# Nanobody variants against a VRR-NUC domain protein

The target is a VRR-NUC domain-containing protein from Oxalobacteraceae.

Target sequence: MKRHDCMPPPKEHEIQATFIYWVRLAEKTDWRLRLLFAVPNAGKRTRAEAAWMLAEGLRAGVPDIMLPFPSGPFVGLAIEFKRPGETTSEKQDDYITLLVDAGWLVVICTDSEAAVRTVQDYLRQEK

Starting nanobody, numbered sequentially along the chain: QVQLVESGGGVVQTGDSLMLSCTVSGHSVSRLVVGWFRQTPRKQREFVAAITNLLDETIYGNSVKGRFTVSRDNAKNMVYLRMNSLKPEDTAVYFCAVAYVNPDDLDDPKSYNYWGQGTQVTVSS

Every structure and binding outcome described here comes from computation, and none has been measured in an experiment.

## 1. R31→K, L54→F and V101→A

Each of the binder's three CDR loops receives a swap. In CDR1, R31 rests on target F74. In CDR2, L54 lies against target L105, D121, Y122 and Q125, and in CDR3, V101 touches the target's strand residues V106 and I108.

The combination is predicted to be helpful and becomes the baseline. The binder shifts its position: K31 hydrogen-bonds to the backbone of target D101, F54 keeps the leucine's partners, and A101 adds target I96. Binder H27 gains a hydrogen bond to target D101 and binder Y100 reaches target T97, while binder N53 eases away from target F74. A smaller residue at 101 may let the binder settle closer, though the swaps cannot be credited separately.

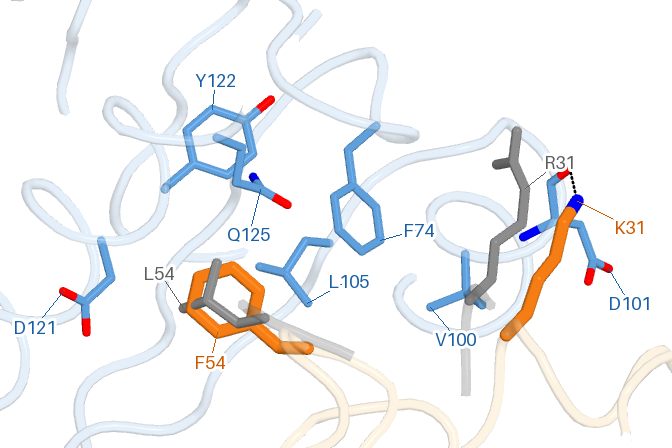
L54→F and R31→K near target F74, D101, L105 and Y122, with old side chains in gray, new ones in orange and target residues in blue. Only one of the repeated predictions is pictured each time, with dashes for its possible hydrogen bonds; a bond that most other predictions lack is treated as absent in the text.

## 2. E57→G, Y100→V and A101→P

Binder E57, in CDR2, has no lasting contact with the target. Y100 lies on T97 and V100 of a target helix, and A101 sits against target I96, V106 and I108.

These swaps are predicted to be very harmful, so the baseline stays. The variant has no reliable bound structure from which to read contacts. Losing the aromatic ring and stiffening CDR3 with proline are both plausible causes.

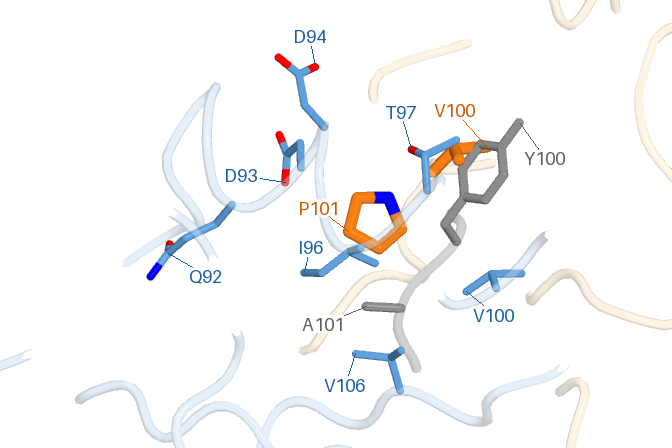
Y100→V and A101→P overlaid on the baseline's pose, near target I96, T97, V100 and V106.

## 3. Y100→E

A short, acidic side chain replaces the binder tyrosine that covers target T97 and V100.

The swap is predicted to be harmful and is dropped. E100 touches and hydrogen-bonds to target T97, but it loses target V100 and brings a negative charge close to target D101. The new hydrogen bond apparently cannot make up for the lost nonpolar contact and the repulsion.

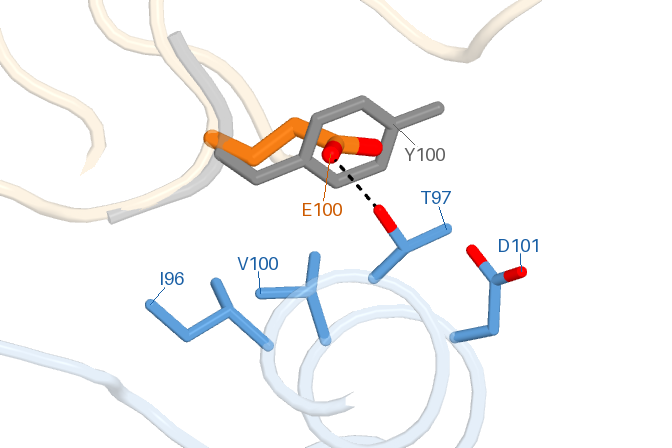
Y100→E beside target T97, V100 and D101.

## 4. D104→N

Binder D104, in CDR3, makes a backbone hydrogen bond with target I108, leans on target C109 and T110, and hydrogen-bonds to both the backbone and side chain of T110. Its charge lies near that of target D111.

Asparagine is predicted to be harmless, with no clear gain, and the baseline keeps D104. N104 still touches and hydrogen-bonds to target T110, but the other contacts fade. Relief from repulsion may offset those losses, and the negative charge itself seems dispensable.

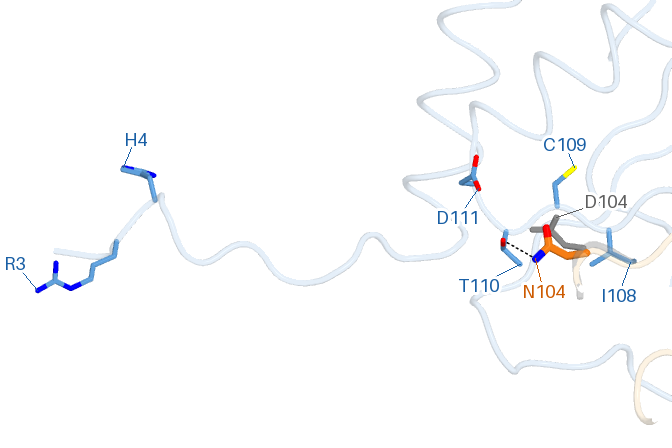
D104→N next to target I108, C109, T110 and D111.

## 5. F54→W, A101→G and D105→F

Binder F54 covers target L105, D121, Y122 and Q125, while A101 meets target I96, V106 and I108. Binder D105, in CDR3, only grazes target K2 and G85.

Together the swaps are predicted to be severely harmful, and none is kept. No dependable docking arrangement emerges, so the cause is uncertain. Tryptophan could crowd its site, glycine removes a contacting methyl group and loosens the loop, and phenylalanine adds bulk at the interface's edge.

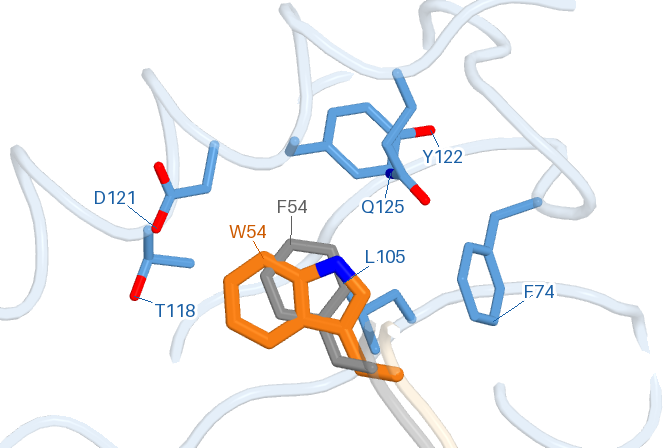
F54→W among target F74, L105, D121, Y122 and Q125.

## 6. K110→L

Binder K110, late in CDR3, rests against T87 in a target loop.

This swap is predicted to be harmless but brings no advantage, leaving the baseline as it is. L110 only brushes target T87. Since both the charge and most of the contact can go without consequence, this position probably contributes little.

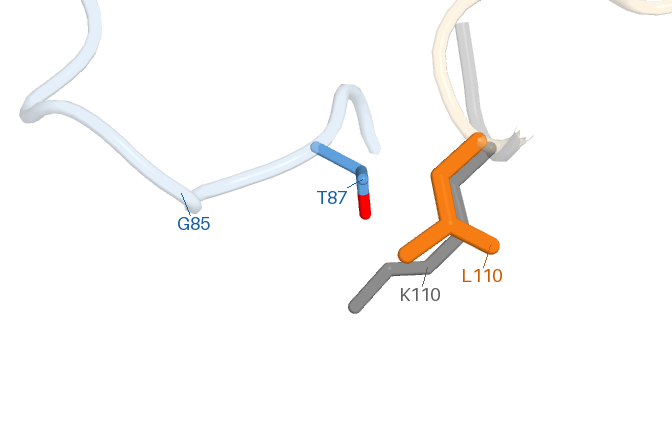
K110→L near target G85 and T87.

## 7. N53→L and F54→K

Two neighbors in the binder's CDR2 change. N53 makes glancing contact with target F74 and L105, and F54 sits on target L105, D121, Y122 and Q125.

The pair is predicted to be strongly harmful and is discarded. The variant cannot be placed on the target with confidence. Lysine might seem a match for target D121, but a charged amine is probably a poor substitute for a ring beside target L105 and Y122. The leucine at 53 may share the blame.

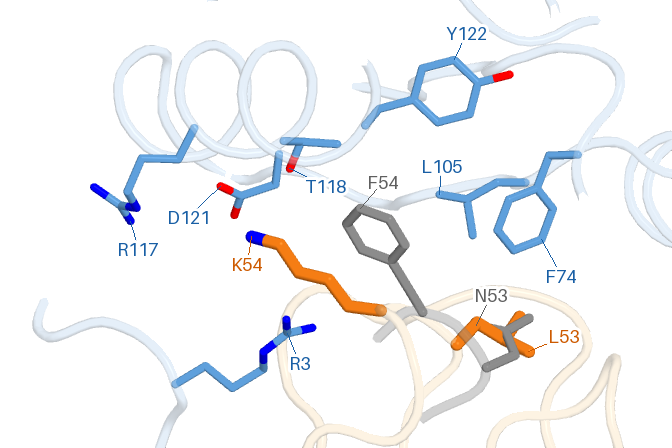
F54→K and N53→L superimposed on the baseline's pose, near target F74, L105, D121 and Y122.

## 8. F54→N

The binder ring that spans target L105, D121, Y122 and Q125 gives way to a small polar amide.

The change is predicted to be harmful, and F54 stays. N54 retains only target L105. Elsewhere, binder L55 picks up target P73 and binder N113 hydrogen-bonds to target D93, without making good the loss. This site appears to need enough nonpolar surface to bridge the target's strand and its last helix.

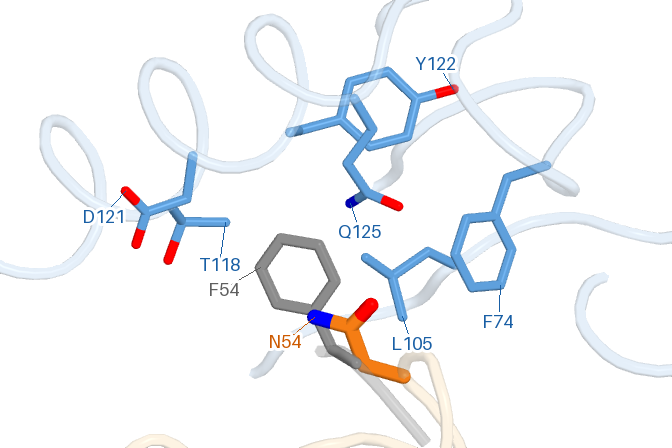
F54→N with target L105, D121, Y122 and Q125.

## 9. D104→L and D107→N

Both swaps remove an acid from the binder's CDR3. D104 hydrogen-bonds to target I108 and T110, touches C109 and lies near D111. D107 has no persistent partner on the target.

The two together are predicted to be harmful, so the baseline is unchanged. L104 lies against target I108, C109 and T110 but makes none of the hydrogen bonds, and N107 remains out of contact. Binder F54 also loses target Q125. Because asparagine is tolerated at 104, the missing hydrogen bonds are a likelier cause than the missing charge there, although an indirect effect of N107 is possible.

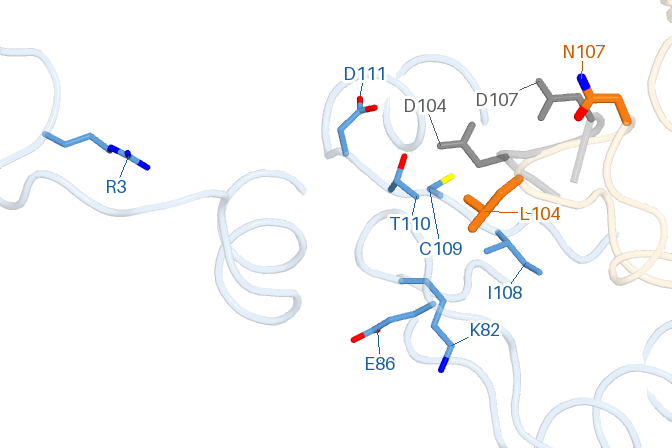
D104→L and D107→N, with target I108, C109, T110 and D111.

## 10. A101→V and N102→L

Binder A101, which touches target I96, V106 and I108, reverts to valine. Next to it, N102 pairs its backbone with target V106 and I108, much as strands do in a sheet, and leans on target V107.

This variant is predicted to be harmless, about level with the baseline, and is not adopted. V101 trades target I96 for V107, and L102 preserves the asparagine's contacts. Backbone pairing evidently survives a change of side chain. Each swap could be neutral, or their effects could cancel.

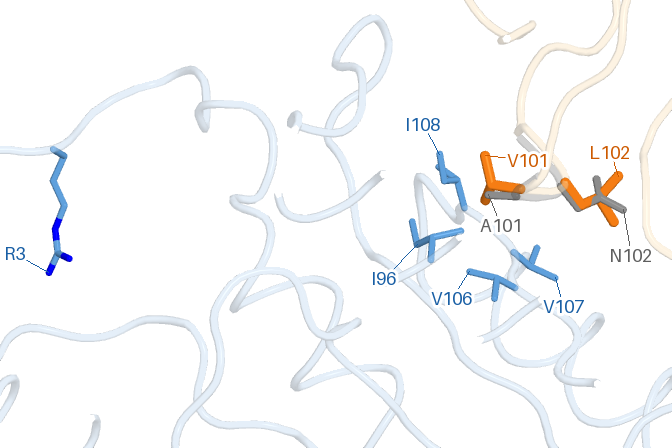
A101→V and N102→L along target V106, V107 and I108, with target I96 nearby.

## 11. F54→W

Tryptophan, this time on its own, replaces the binder phenylalanine that lies over target L105, D121, Y122 and Q125.

The larger ring is predicted to be harmful and is not kept. W54 reaches target F74 and T118 as well as L105, D121 and Y122, and it hydrogen-bonds to Q125. Meanwhile, binder D104 no longer sits snugly on target T110. The local contacts do not explain the result, but the extra bulk may nudge the binder and disturb CDR3.

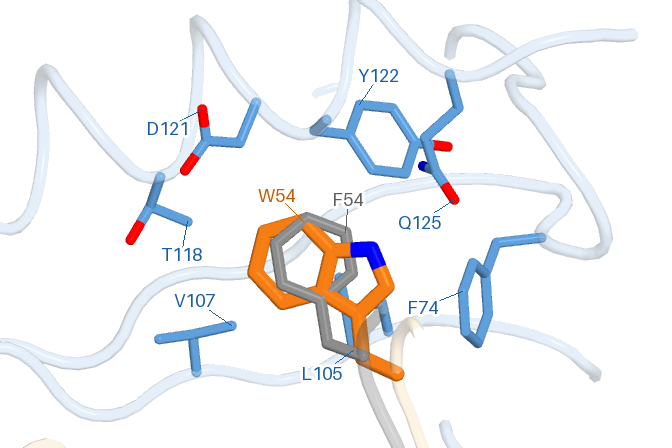
F54→W surrounded by target F74, L105, T118, D121, Y122 and Q125.

## 12. N53→M, F54→Y and A101→M

All three binder side chains grow. N53 skims target F74 and L105, F54 covers target L105, D121, Y122 and Q125, and A101 fits against target I96, V106 and I108.

A very harmful effect is predicted, and the baseline stands. The variant yields no trustworthy complex. Added bulk in both CDR2 and CDR3 may keep the loops from seating, but no single swap can be blamed.

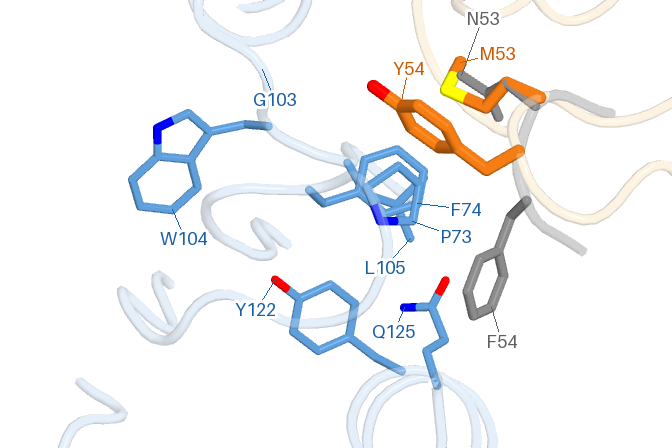
F54→Y and N53→M placed on the baseline's pose, near target P73, F74, L105 and Y122.

## 13. Y100→L and D104→E

Binder Y100 rests on target T97 and V100. Binder D104 hydrogen-bonds to target I108 and T110 and touches C109, with target D111 close by.

Both swaps are dropped, as the pair is predicted to be harmful. L100 keeps target T97 but loses V100. The longer E104 holds on to target T110 and stays near D111, while giving up I108 and C109. Binder H27 gains some contact with target D101. Either swap could be responsible, though the loss of target V100 echoes what happens with Y100→E.

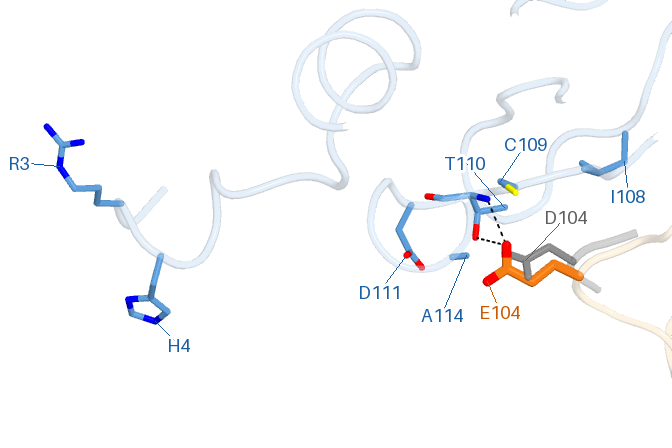
D104→E beside target I108, C109, T110 and D111.

## 14. K31→L

Binder K31 donates a hydrogen bond to the backbone of target D101, at the end of a helix.

Leucine here is predicted to be harmful, so lysine remains. L31 rests on target F74, as the original arginine does, and cannot make the hydrogen bond. Exposed carbonyls at a helix end suit a positively charged donor, and nonpolar contact with F74 seems an inadequate replacement.

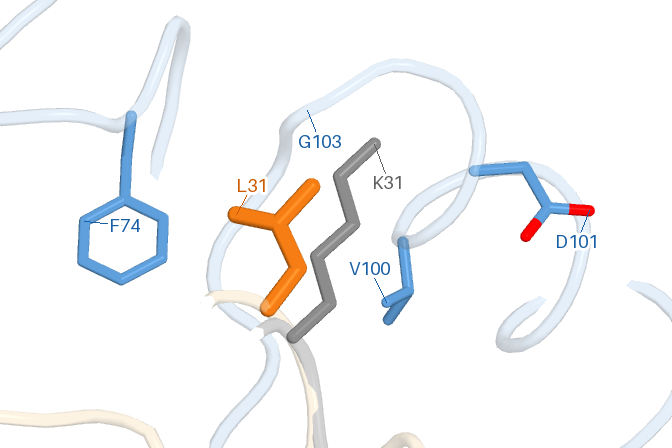
K31→L near target F74 and D101.

## 15. N102→I

Binder N102 pairs through its backbone with target V106 and I108, and its side chain meets target V107.

The swap is predicted to be helpful, and this variant becomes the baseline. I102 keeps the backbone bonds and the V107 contact while adding target L105. Isoleucine is β-branched and favors an extended backbone, so it may both steady the pairing and cover more of the nonpolar strand. Leucine, tried only alongside A101→V, does not pick up L105.

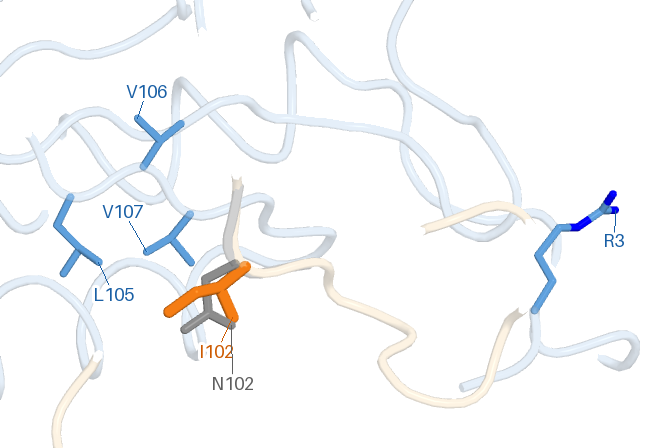
N102→I against target L105, V106 and V107.

## 16. Y100→H and A101→P

These adjacent binder residues lead into the paired stretch of CDR3. Y100 touches target T97 and V100, and A101 touches target I96, V106 and I108.

The variant is predicted to be highly harmful and is set aside. H100 and P101 keep the same partners, and binder D104 even moves away from the like charge of target D111, so the contacts do not account for the drop. Proline may strain the loop, or histidine may cover the helix less well. Both variants containing P101 fare very badly, but both also alter Y100.

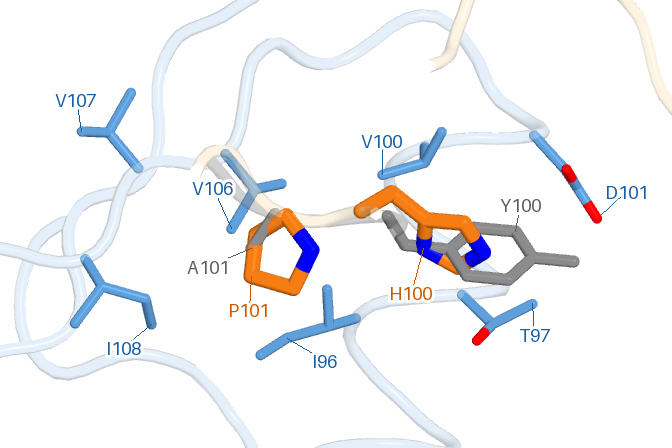
A101→P and Y100→H near target I96, T97, V100, V106 and I108.

## 17. H27→N and A99→S

Binder H27, in CDR1, leans on target D101 and hydrogen-bonds to it. Binder A99, in CDR3, makes no steady contact with the target.

This pair is predicted to be helpful, and both swaps enter the baseline. N27 keeps the hydrogen bond without pressing against target D101, and S99 remains out of contact. No new interaction explains the gain. The compact amide may fit the aspartate better, or serine may support the shape of CDR3.

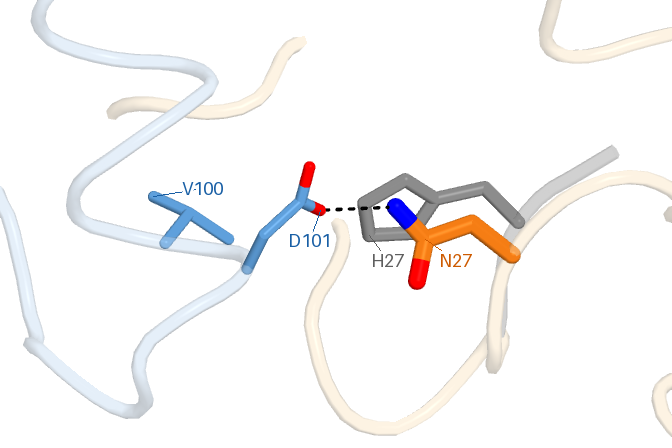
H27→N beside target V100 and D101.

## 18. F54→Y and Y100→W

Both of these binder aromatics become larger. In the present baseline, F54 touches target F74 as well as L105, D121, Y122 and Q125, while Y100 lies on target T97 and V100.

The swaps are predicted to be very harmful, and the baseline holds. Y54 keeps target F74, L105 and Q125 and hydrogen-bonds to the backbone of D121, but it no longer lies against D121 or Y122. W100 retains the tyrosine's partners, and binder K31 gains contact with target D101. The hydroxyl at 54 may pull the ring out of place, though a cost from W100 cannot be excluded.

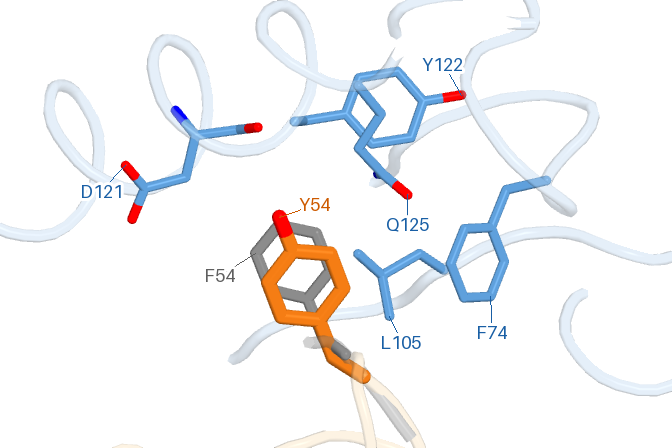
F54→Y with target F74, L105, D121, Y122 and Q125.

## The final design and what the target favors

The best design is variant 17, which carries H27→N, R31→K, L54→F, A99→S, V101→A and N102→I. It is predicted to bind far better than the starting nanobody, and its interface is modelled with confidence.

Final sequence: QVQLVESGGGVVQTGDSLMLSCTVSGNSVSKLVVGWFRQTPRKQREFVAAITNFLDETIYGNSVKGRFTVSRDNAKNMVYLRMNSLKPEDTAVYFCAVSYAIPDDLDDPKSYNYWGQGTQVTVSS

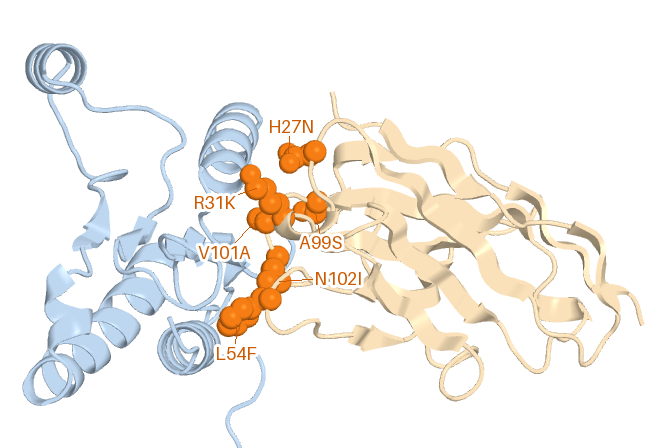
The whole final complex, with the target in pale blue, the binder in pale orange and the side chains that differ from the start as orange spheres.

The predictions favor a CDR3 that pairs its backbone with target V106 and I108. Along that stretch, binder position 102 does best with isoleucine, covering target L105 and V107. Position 101 suits a small nonpolar residue, with alanine preferred in the best design and valine tolerated alongside L102. Position 104 appears to want a short hydrogen-bonding side chain, aspartate or asparagine, for target T110.

Two aromatic binder residues flank this pairing. Phenylalanine at 54 covers target F74, L105, D121, Y122 and Q125, and tyrosine at 100 covers target T97 and V100. In CDR1, the predictions favor hydrogen-bond donors facing target D101, with lysine at 31 for its backbone and asparagine at 27. Binder position 110 seems to matter little.

The predictions argue against an acid at binder position 100, leucine at 31, and either shrinking F54 to asparagine or enlarging it to tryptophan. Tyrosine or lysine at 54 and proline, glycine or methionine at 101 are also suspect, although they appear only in combined swaps.